Engineer: The target is a bacterial thioredoxin: MSKVQHLDEAGLTQALAAHELILLAFWAPWCGPCQAFAPVFAEIADDYDEVLFGKVNVDAEPGLAAQFAVRSIPLVMAIREGVVLYAQPGGVSASALRELLAHVQAVDMQEVRAALAAEKDEPDV

The starting nanobody, numbered sequentially along its chain, is: QVQLVESGGGSVQAGGSLRLSCAASGSLSSFNGVAWFRQAPGKGREGVAVISSKTYYADAVKGRFTISQDNAKNTLYLQMNSLKPEDTAMYYCAAVPGWLFGRLYLDYRFYDYWGQGTQVTVSS

How does it sit?

Analyst: It docks through CDR3. The binder's Trp99 and Phe101 form backbone hydrogen bonds with Ala87 and Leu85 on a target strand, while neighboring binder residues cover that strand and nearby helices. Every structure and effect here comes from prediction, with no binding measurements behind it.

Engineer: Take p.Gly98Pro with p.Arg103Pro, both in CDR3. Gly98 grazes the target's Ala87 and Gln88, and Arg103 has no steady contact. Is the variant predicted to bind more strongly or more weakly?

Analyst: Far more weakly, with no reliable pose. Proline restricts the backbone and may distort the loop, but either mutation could be responsible.

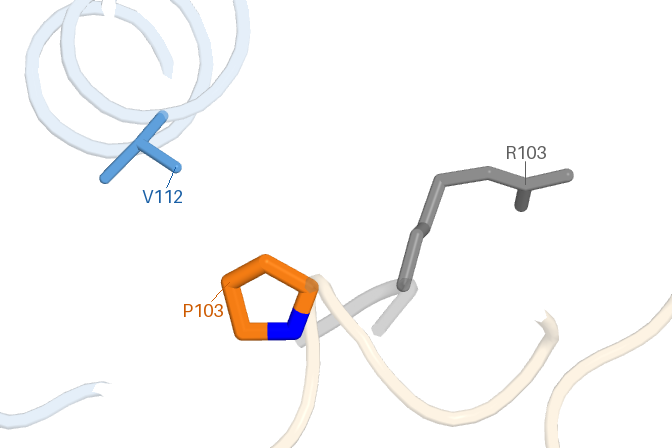
The p.Arg103Pro mutation overlaid on the starting pose near target Val112, with the old side chain gray, the new one orange and target residues blue. These views use one predicted model apiece and draw its polar contacts as dashes; a bond that most other predictions lack is treated as absent in the text.

Engineer: Suppose we make p.Trp99Phe, p.Leu100Phe and p.Asp112Val in CDR3. Trp99 lies against the target's Val84 and Leu85, Leu100 against Tyr86, and Asp112 brushes Gln88. A predicted upgrade?

Analyst: No, a large downgrade, without a dependable placement. Reshaping adjacent hydrophobic side chains may spoil the fit along the strand, though no single mutation can be blamed.

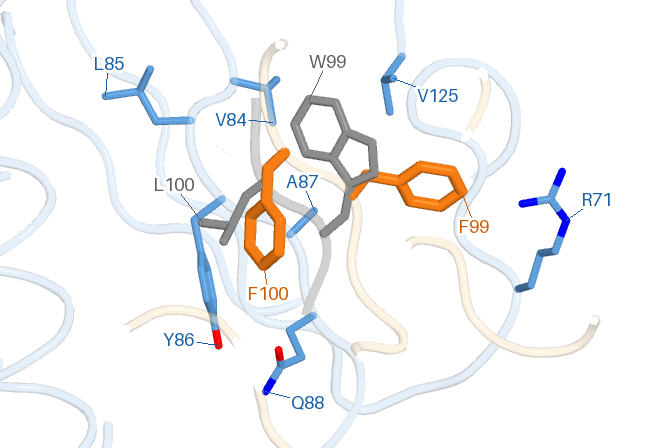
The p.Trp99Phe and p.Leu100Phe mutations beside target Val84 through Gln88.

Engineer: In CDR3, Arg109 rests on the target's His103, with a backbone hydrogen bond to it. Is p.Arg109Leu neutral for predicted binding?

Analyst: No, it's detrimental. Leucine keeps both interactions, and the binder's Trp99 adds packing on target Ala87, so the contacts don't explain the loss. The starting sequence remains the working design.

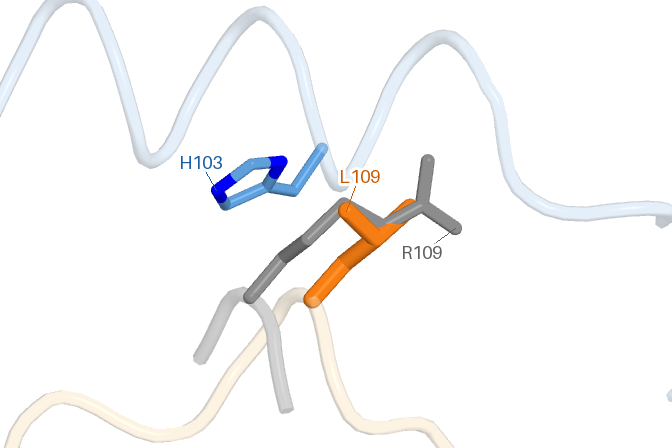
The p.Arg109Leu mutation beside target His103.

Engineer: Consider p.Lys54Arg in CDR2 with p.Phe101Val and p.Arg103Pro. Lys54 skims the target's Glu119, Phe101 covers Val83, Leu85, Val112, Ala115 and Leu116, and Arg103 has no steady partner. Stronger or weaker in the prediction?

Analyst: Stronger, and this becomes the working design. Val101 keeps the backbone bond to target Leu85 and packs against Leu85 and Leu116, while Pro103 settles onto the helix at Val112, Ala115 and Leu116. Arg54 still only skims Glu119. The binder's Trp99 also gains target Ala87, and Phe110 gains Val104. Two compact side chains seem to share the hydrophobic patch that phenylalanine covered, though the credit belongs to the whole set.

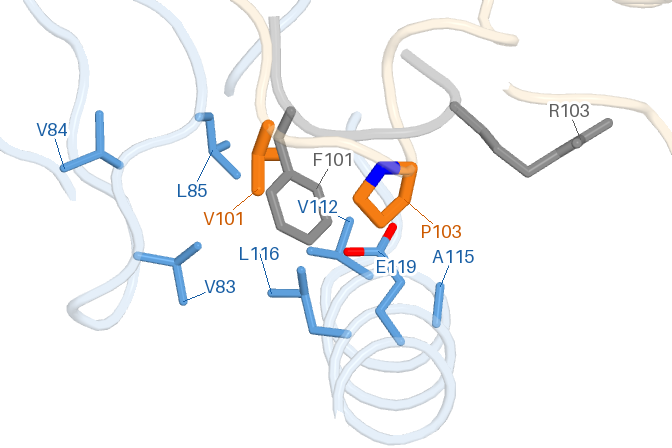
The p.Phe101Val and p.Arg103Pro mutations near target Leu85, Val112, Ala115 and Leu116.

Engineer: What if we add p.Gly98Leu, p.Trp99Phe and p.Val101Ser? Gly98 grazes the target's strand, Trp99 spans Val84 through Ala87, and Val101 meets Leu85 and Leu116. Would predicted binding improve?

Analyst: No, it falls sharply, and the pose is uncertain. Leucine may crowd the strand, while phenylalanine and serine offer less hydrophobic surface than the residues they replace.

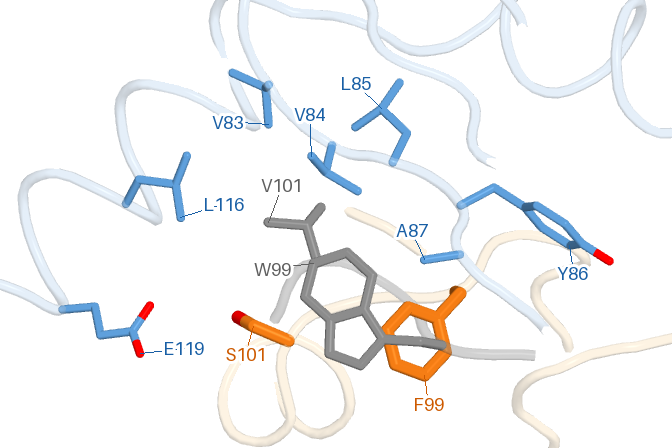
The p.Trp99Phe and p.Val101Ser mutations near target Val84 through Ala87 and Leu116.

Engineer: Pro103 sits on the target's Val112, Ala115 and Leu116. Is p.Pro103Trp alone expected to be neutral?

Analyst: No, it's highly detrimental, leaving no trustworthy pose. Tryptophan is hydrophobic too, so its bulk or the loss of proline's backbone constraint is the likelier trouble.

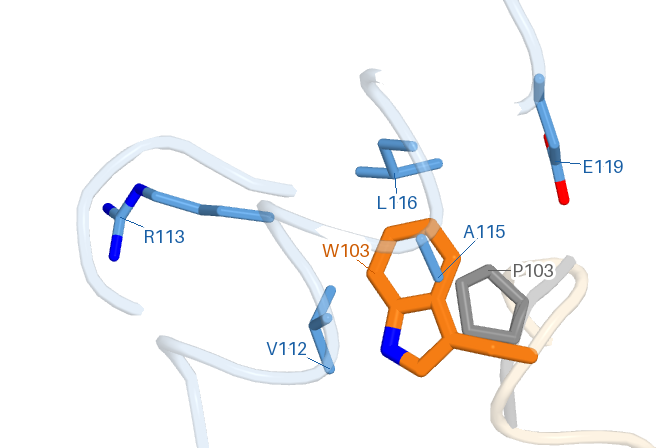
The p.Pro103Trp mutation overlaid on the working design's pose near target Val112, Ala115 and Leu116.

Engineer: Now p.Pro103Ala on that same helix patch, plus p.Arg109Lys at the contact with target His103. Stronger or weaker, as modelled?

Analyst: Much weaker, with no clear docking position. Alanine is small and lysine keeps the charge, so proline's ring or arginine's particular shape may matter. This pair can't tell us which.

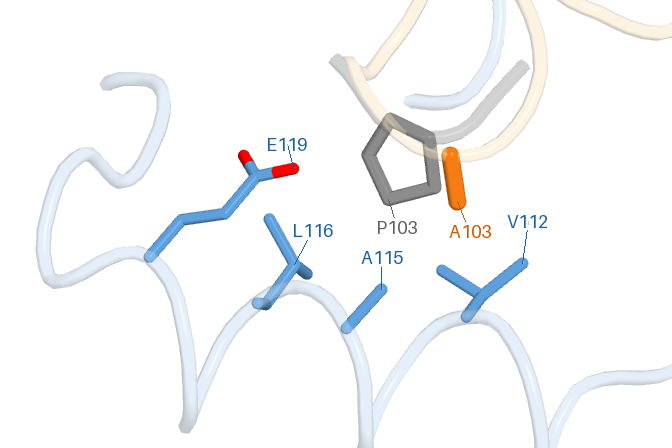
The p.Pro103Ala mutation near target Val112, Ala115, Leu116 and Glu119.

Engineer: Suppose we swap in p.Tyr56Ile, p.Leu104Arg and p.Phe110Leu. Tyr56, in CDR2, brushes the target's Glu119. In CDR3, Leu104 contacts target Leu85 and Val107, and Phe110 contacts His103, Val104 and Val107. A predicted upgrade?

Analyst: No, a steep downgrade, and no convincing complex emerges. A charge against hydrophobic residues is a plausible cause, as is losing the aromatic ring at binder position 110.

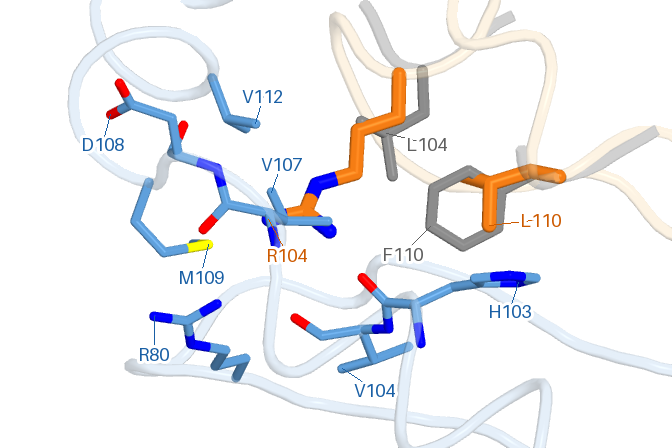
The p.Phe110Leu and p.Leu104Arg mutations overlaid on the working design's pose near target His103, Val104 and Val107.

Engineer: How about p.Gly98Leu, p.Gly102Leu and p.Pro103Arg, all in CDR3? The glycines lightly touch the target's strand and Glu119, respectively, and Pro103 covers the helix patch. Neutral in the prediction?

Analyst: No, severely detrimental, with an unresolved pose. Glycines permit turns that leucine may resist. Arginine at 103 also works in the starting design, but there Phe101 covers the patch, which Val101 alone probably cannot.

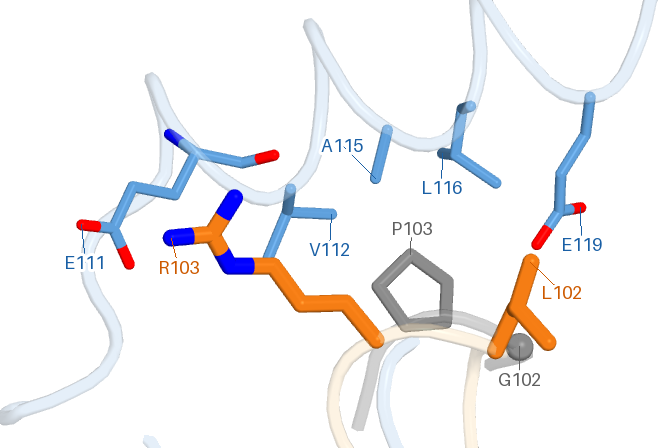
The p.Pro103Arg and p.Gly102Leu mutations overlaid on the working design's pose near target Val112, Ala115, Leu116 and Glu119.

Engineer: Take p.Trp99Tyr with p.Leu104Ile. Trp99 lines the target's strand, and Leu104 touches Leu85 and Val107. Is predicted binding stronger or weaker?

Analyst: Far weaker, and the placement is unreliable. Both swaps are conservative, which suggests that at least one site depends on exact shape: tryptophan's breadth or leucine's branching.

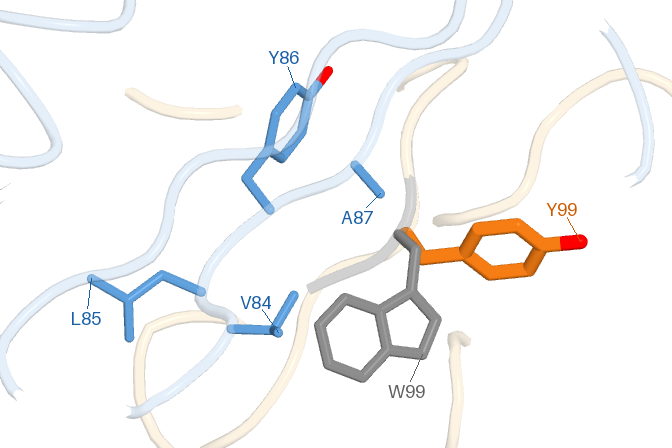
The p.Trp99Tyr mutation beside target Val84 through Ala87.

Engineer: Suppose we make p.Ser53Asp and p.Ala58Gly in CDR2, where neither residue steadily contacts the target. Would that be a predicted upgrade?

Analyst: Yes, an upgrade, and both join the working design. Neither new residue makes a steady contact, so the interface offers no explanation. An indirect effect on loop shape is possible.

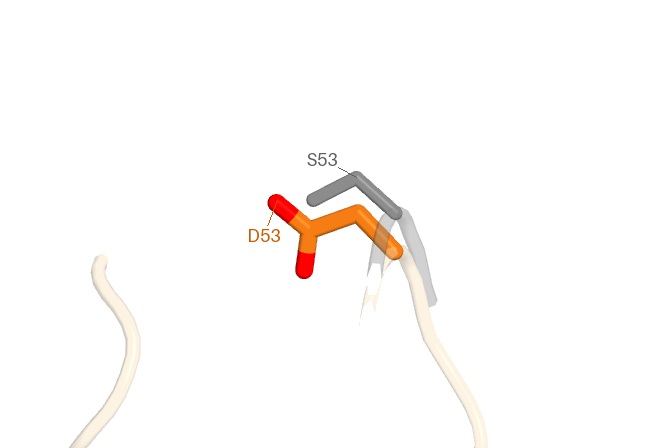
The p.Ser53Asp mutation, with no target residue close enough to draw.

Engineer: Next are p.Gly98Ser, p.Trp99Tyr and p.Phe110Val. Gly98 grazes the target's Ala87 and Gln88, Trp99 meets Val84, Tyr86 and Ala87, and Phe110 meets His103, Val104 and Val107. Is that computed to be neutral?

Analyst: No, it's very detrimental, and no pose is credible. Shrinking both aromatics probably uncovers hydrophobic surface, and serine may constrain the loop.

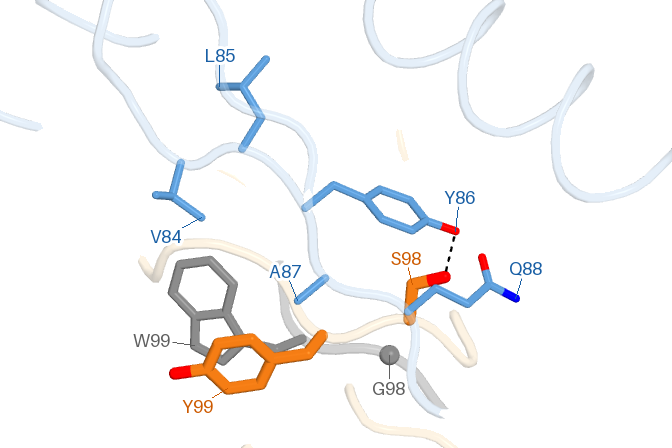
The p.Trp99Tyr and p.Gly98Ser mutations beside target Val84 through Gln88.

Engineer: Val96, early in CDR3, has no steady target contact. Does p.Val96Thr give a stronger or weaker predicted binder?

Analyst: Stronger, so it enters the working design. Thr96 makes no steady contact either, but the binder's Phe110 now reaches target Tyr86. Threonine resembles valine in shape while adding a hydroxyl, which may adjust how the loop sits.

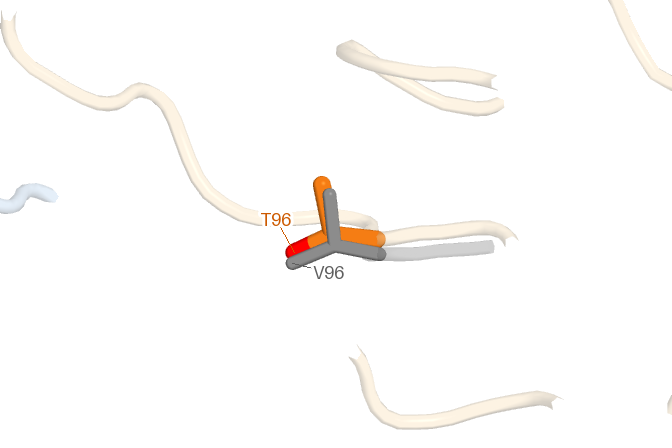
The p.Val96Thr mutation, with no target residue near enough to show.

Engineer: What about p.Val101Pro with p.Phe110Trp? Val101 hydrogen-bonds to the target's Leu85 and packs there and on Leu116. Phe110 touches Tyr86, His103, Val104 and Val107. An expected upgrade?

Analyst: No, a major downgrade. Trp110 keeps the same partners, but Pro101 retains only its packing on target Leu85. The binder's Pro103 also loses target Val112 and Leu116, and its Leu104 loses Leu85. Proline has no backbone NH to donate, making it the likelier culprit, though it isn't isolated.

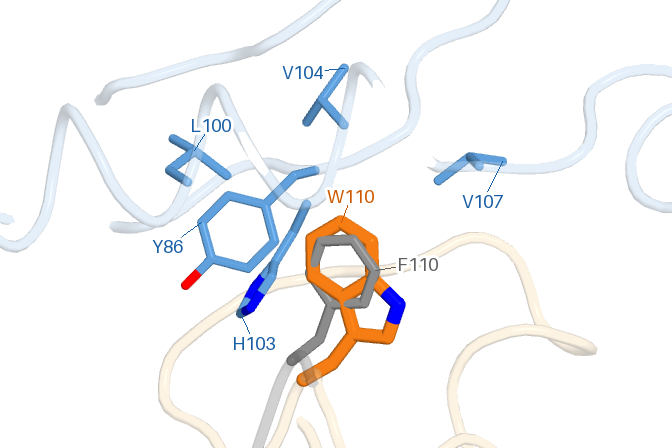
The p.Phe110Trp mutation near target Tyr86, His103, Val104 and Val107.

Engineer: The binder's Leu104 bridges target Leu85 and Val107. Is p.Leu104Ser alone neutral for predicted binding?

Analyst: No, it's strongly detrimental, with no settled pose. A short polar side chain presumably leaves that hydrophobic gap unfilled. Together with the arginine and isoleucine variants, this suggests a need for leucine's chemistry and perhaps its shape.

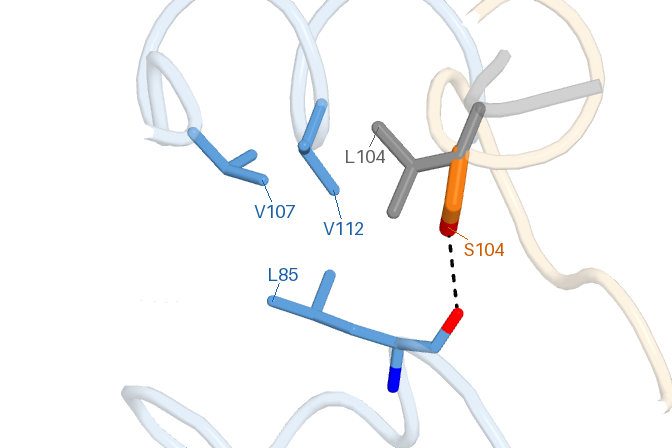
The p.Leu104Ser mutation near target Leu85, Val107 and Val112.

Engineer: Consider p.Ser52Ala, p.Gly98Pro and p.Pro103Arg. Ser52, in CDR2, has no steady contact, Gly98 brushes the target's Tyr86 through Gln88, and Pro103 covers the helix patch. Stronger or weaker in the model?

Analyst: Much weaker, without a reliable docking position. The variant may both kink CDR3 beside the strand and uncover the helix patch, but the effects can't be separated.

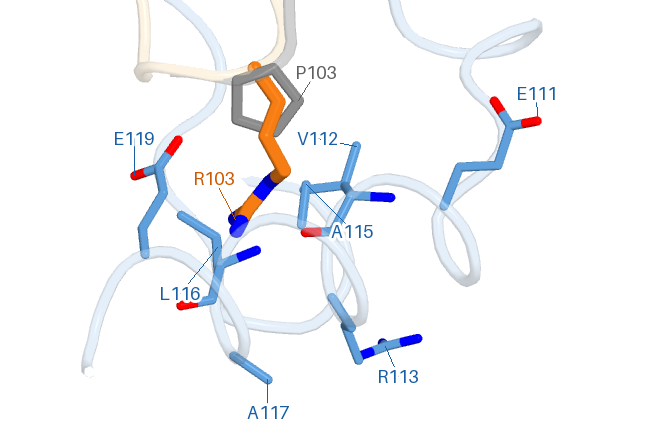
The p.Pro103Arg mutation overlaid on the working design's pose near target Val112, Ala115, Leu116 and Glu119.

Engineer: Suppose we introduce p.Tyr56Phe, p.Phe110Tyr and p.Asp112Pro. Tyr56 and Asp112 skim the target's Glu119 and Gln88, respectively, while Phe110 contacts Tyr86, His103, Val104 and Val107. A predicted upgrade?

Analyst: No, a large downgrade. Phe56 still skims Glu119, and Pro112 has no steady contact. Tyr110 keeps target Tyr86 and His103 but loses both valines, and the binder's Pro103 loses Leu116. The hydroxyl may suit the valines poorly, or the new proline may shift the loop.

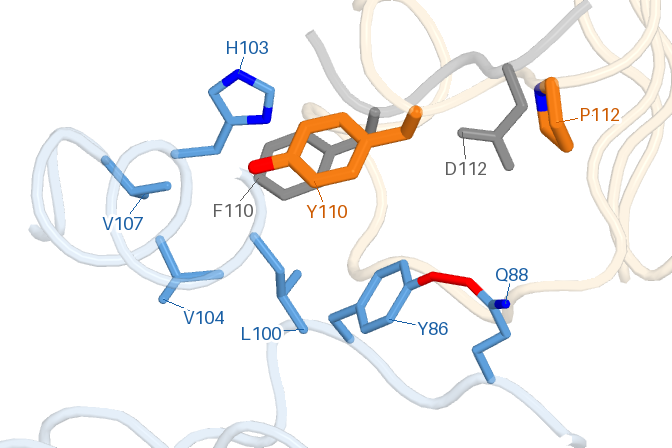
The p.Phe110Tyr and p.Asp112Pro mutations near target Tyr86, Gln88, His103, Val104 and Val107.

Engineer: Gly98 only grazes the target's Tyr86, Ala87 and Gln88. Is p.Gly98Pro by itself predicted to be neutral?

Analyst: No, it's heavily detrimental, and the pose is undetermined. This mutation alone could therefore account for the earlier losses that include it. With the leucine and serine variants also faring badly, glycine probably supplies room or backbone angles needed beside the strand.

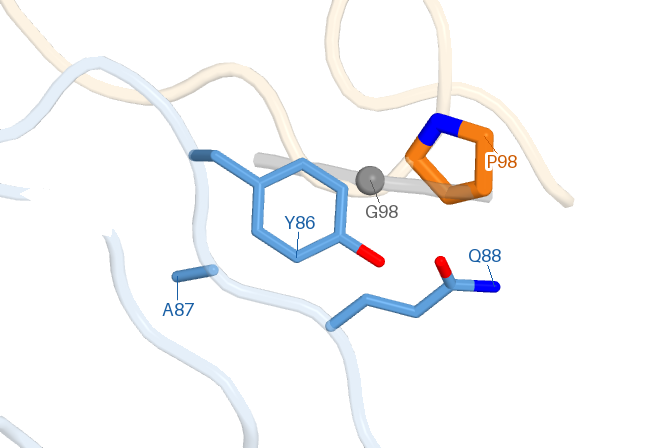
The p.Gly98Pro mutation beside target Tyr86, Ala87 and Gln88.

Engineer: Which design comes out best overall?

Analyst: The working design carrying p.Ser53Asp, p.Lys54Arg, p.Ala58Gly, p.Val96Thr, p.Phe101Val and p.Arg103Pro: QVQLVESGGGSVQAGGSLRLSCAASGSLSSFNGVAWFRQAPGKGREGVAVISDRTYYGDAVKGRFTISQDNAKNTLYLQMNSLKPEDTAMYYCAATPGWLVGPLYLDYRFYDYWGQGTQVTVSS

It is predicted to bind far better than the start, with a confidently modelled interface. Its Arg54 now forms a salt bridge with target Glu119 and rests against Glu122.

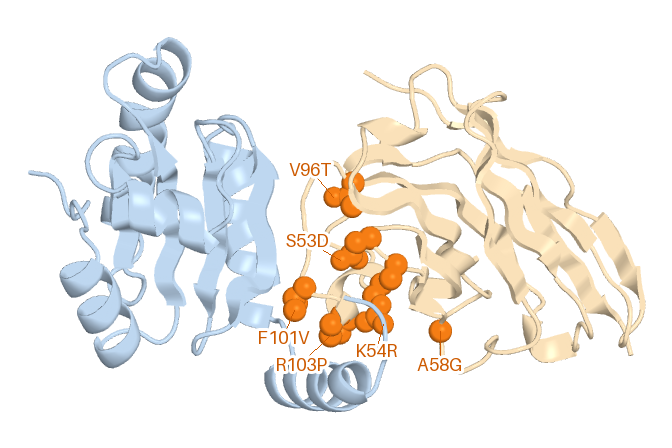
The whole final complex, with the target pale blue, the binder pale orange and side chains that differ from the start as orange spheres.

Engineer: So what does this target want from a binder?

Analyst: The predictions favor a CDR3 that pairs its backbone with the target's strand and fits hydrophobic side chains closely around it. On the binder, that means broad Trp99 and backbone-bonding Val101 along the strand, Leu100 against target Tyr86, and compact Pro103 on the Val112, Ala115 and Leu116 patch. The binder's Leu104 bridges target Leu85 and Val107, its Phe110 supplies a nonpolar ring against Tyr86 and the His103 helix, and its Arg109 is preferred to leucine. At the edge, binder Arg54 complements the target's glutamates, while Thr96 and the Asp53 and Gly58 pair seem to help indirectly.

They disfavor proline at binder position 98, bulk at 103 and a small polar residue at 104. On evidence from combined mutations, they also argue against other replacements for Gly98, smaller aromatics at 99, proline at 101, charge at 104, and a smaller or more polar side chain at 110.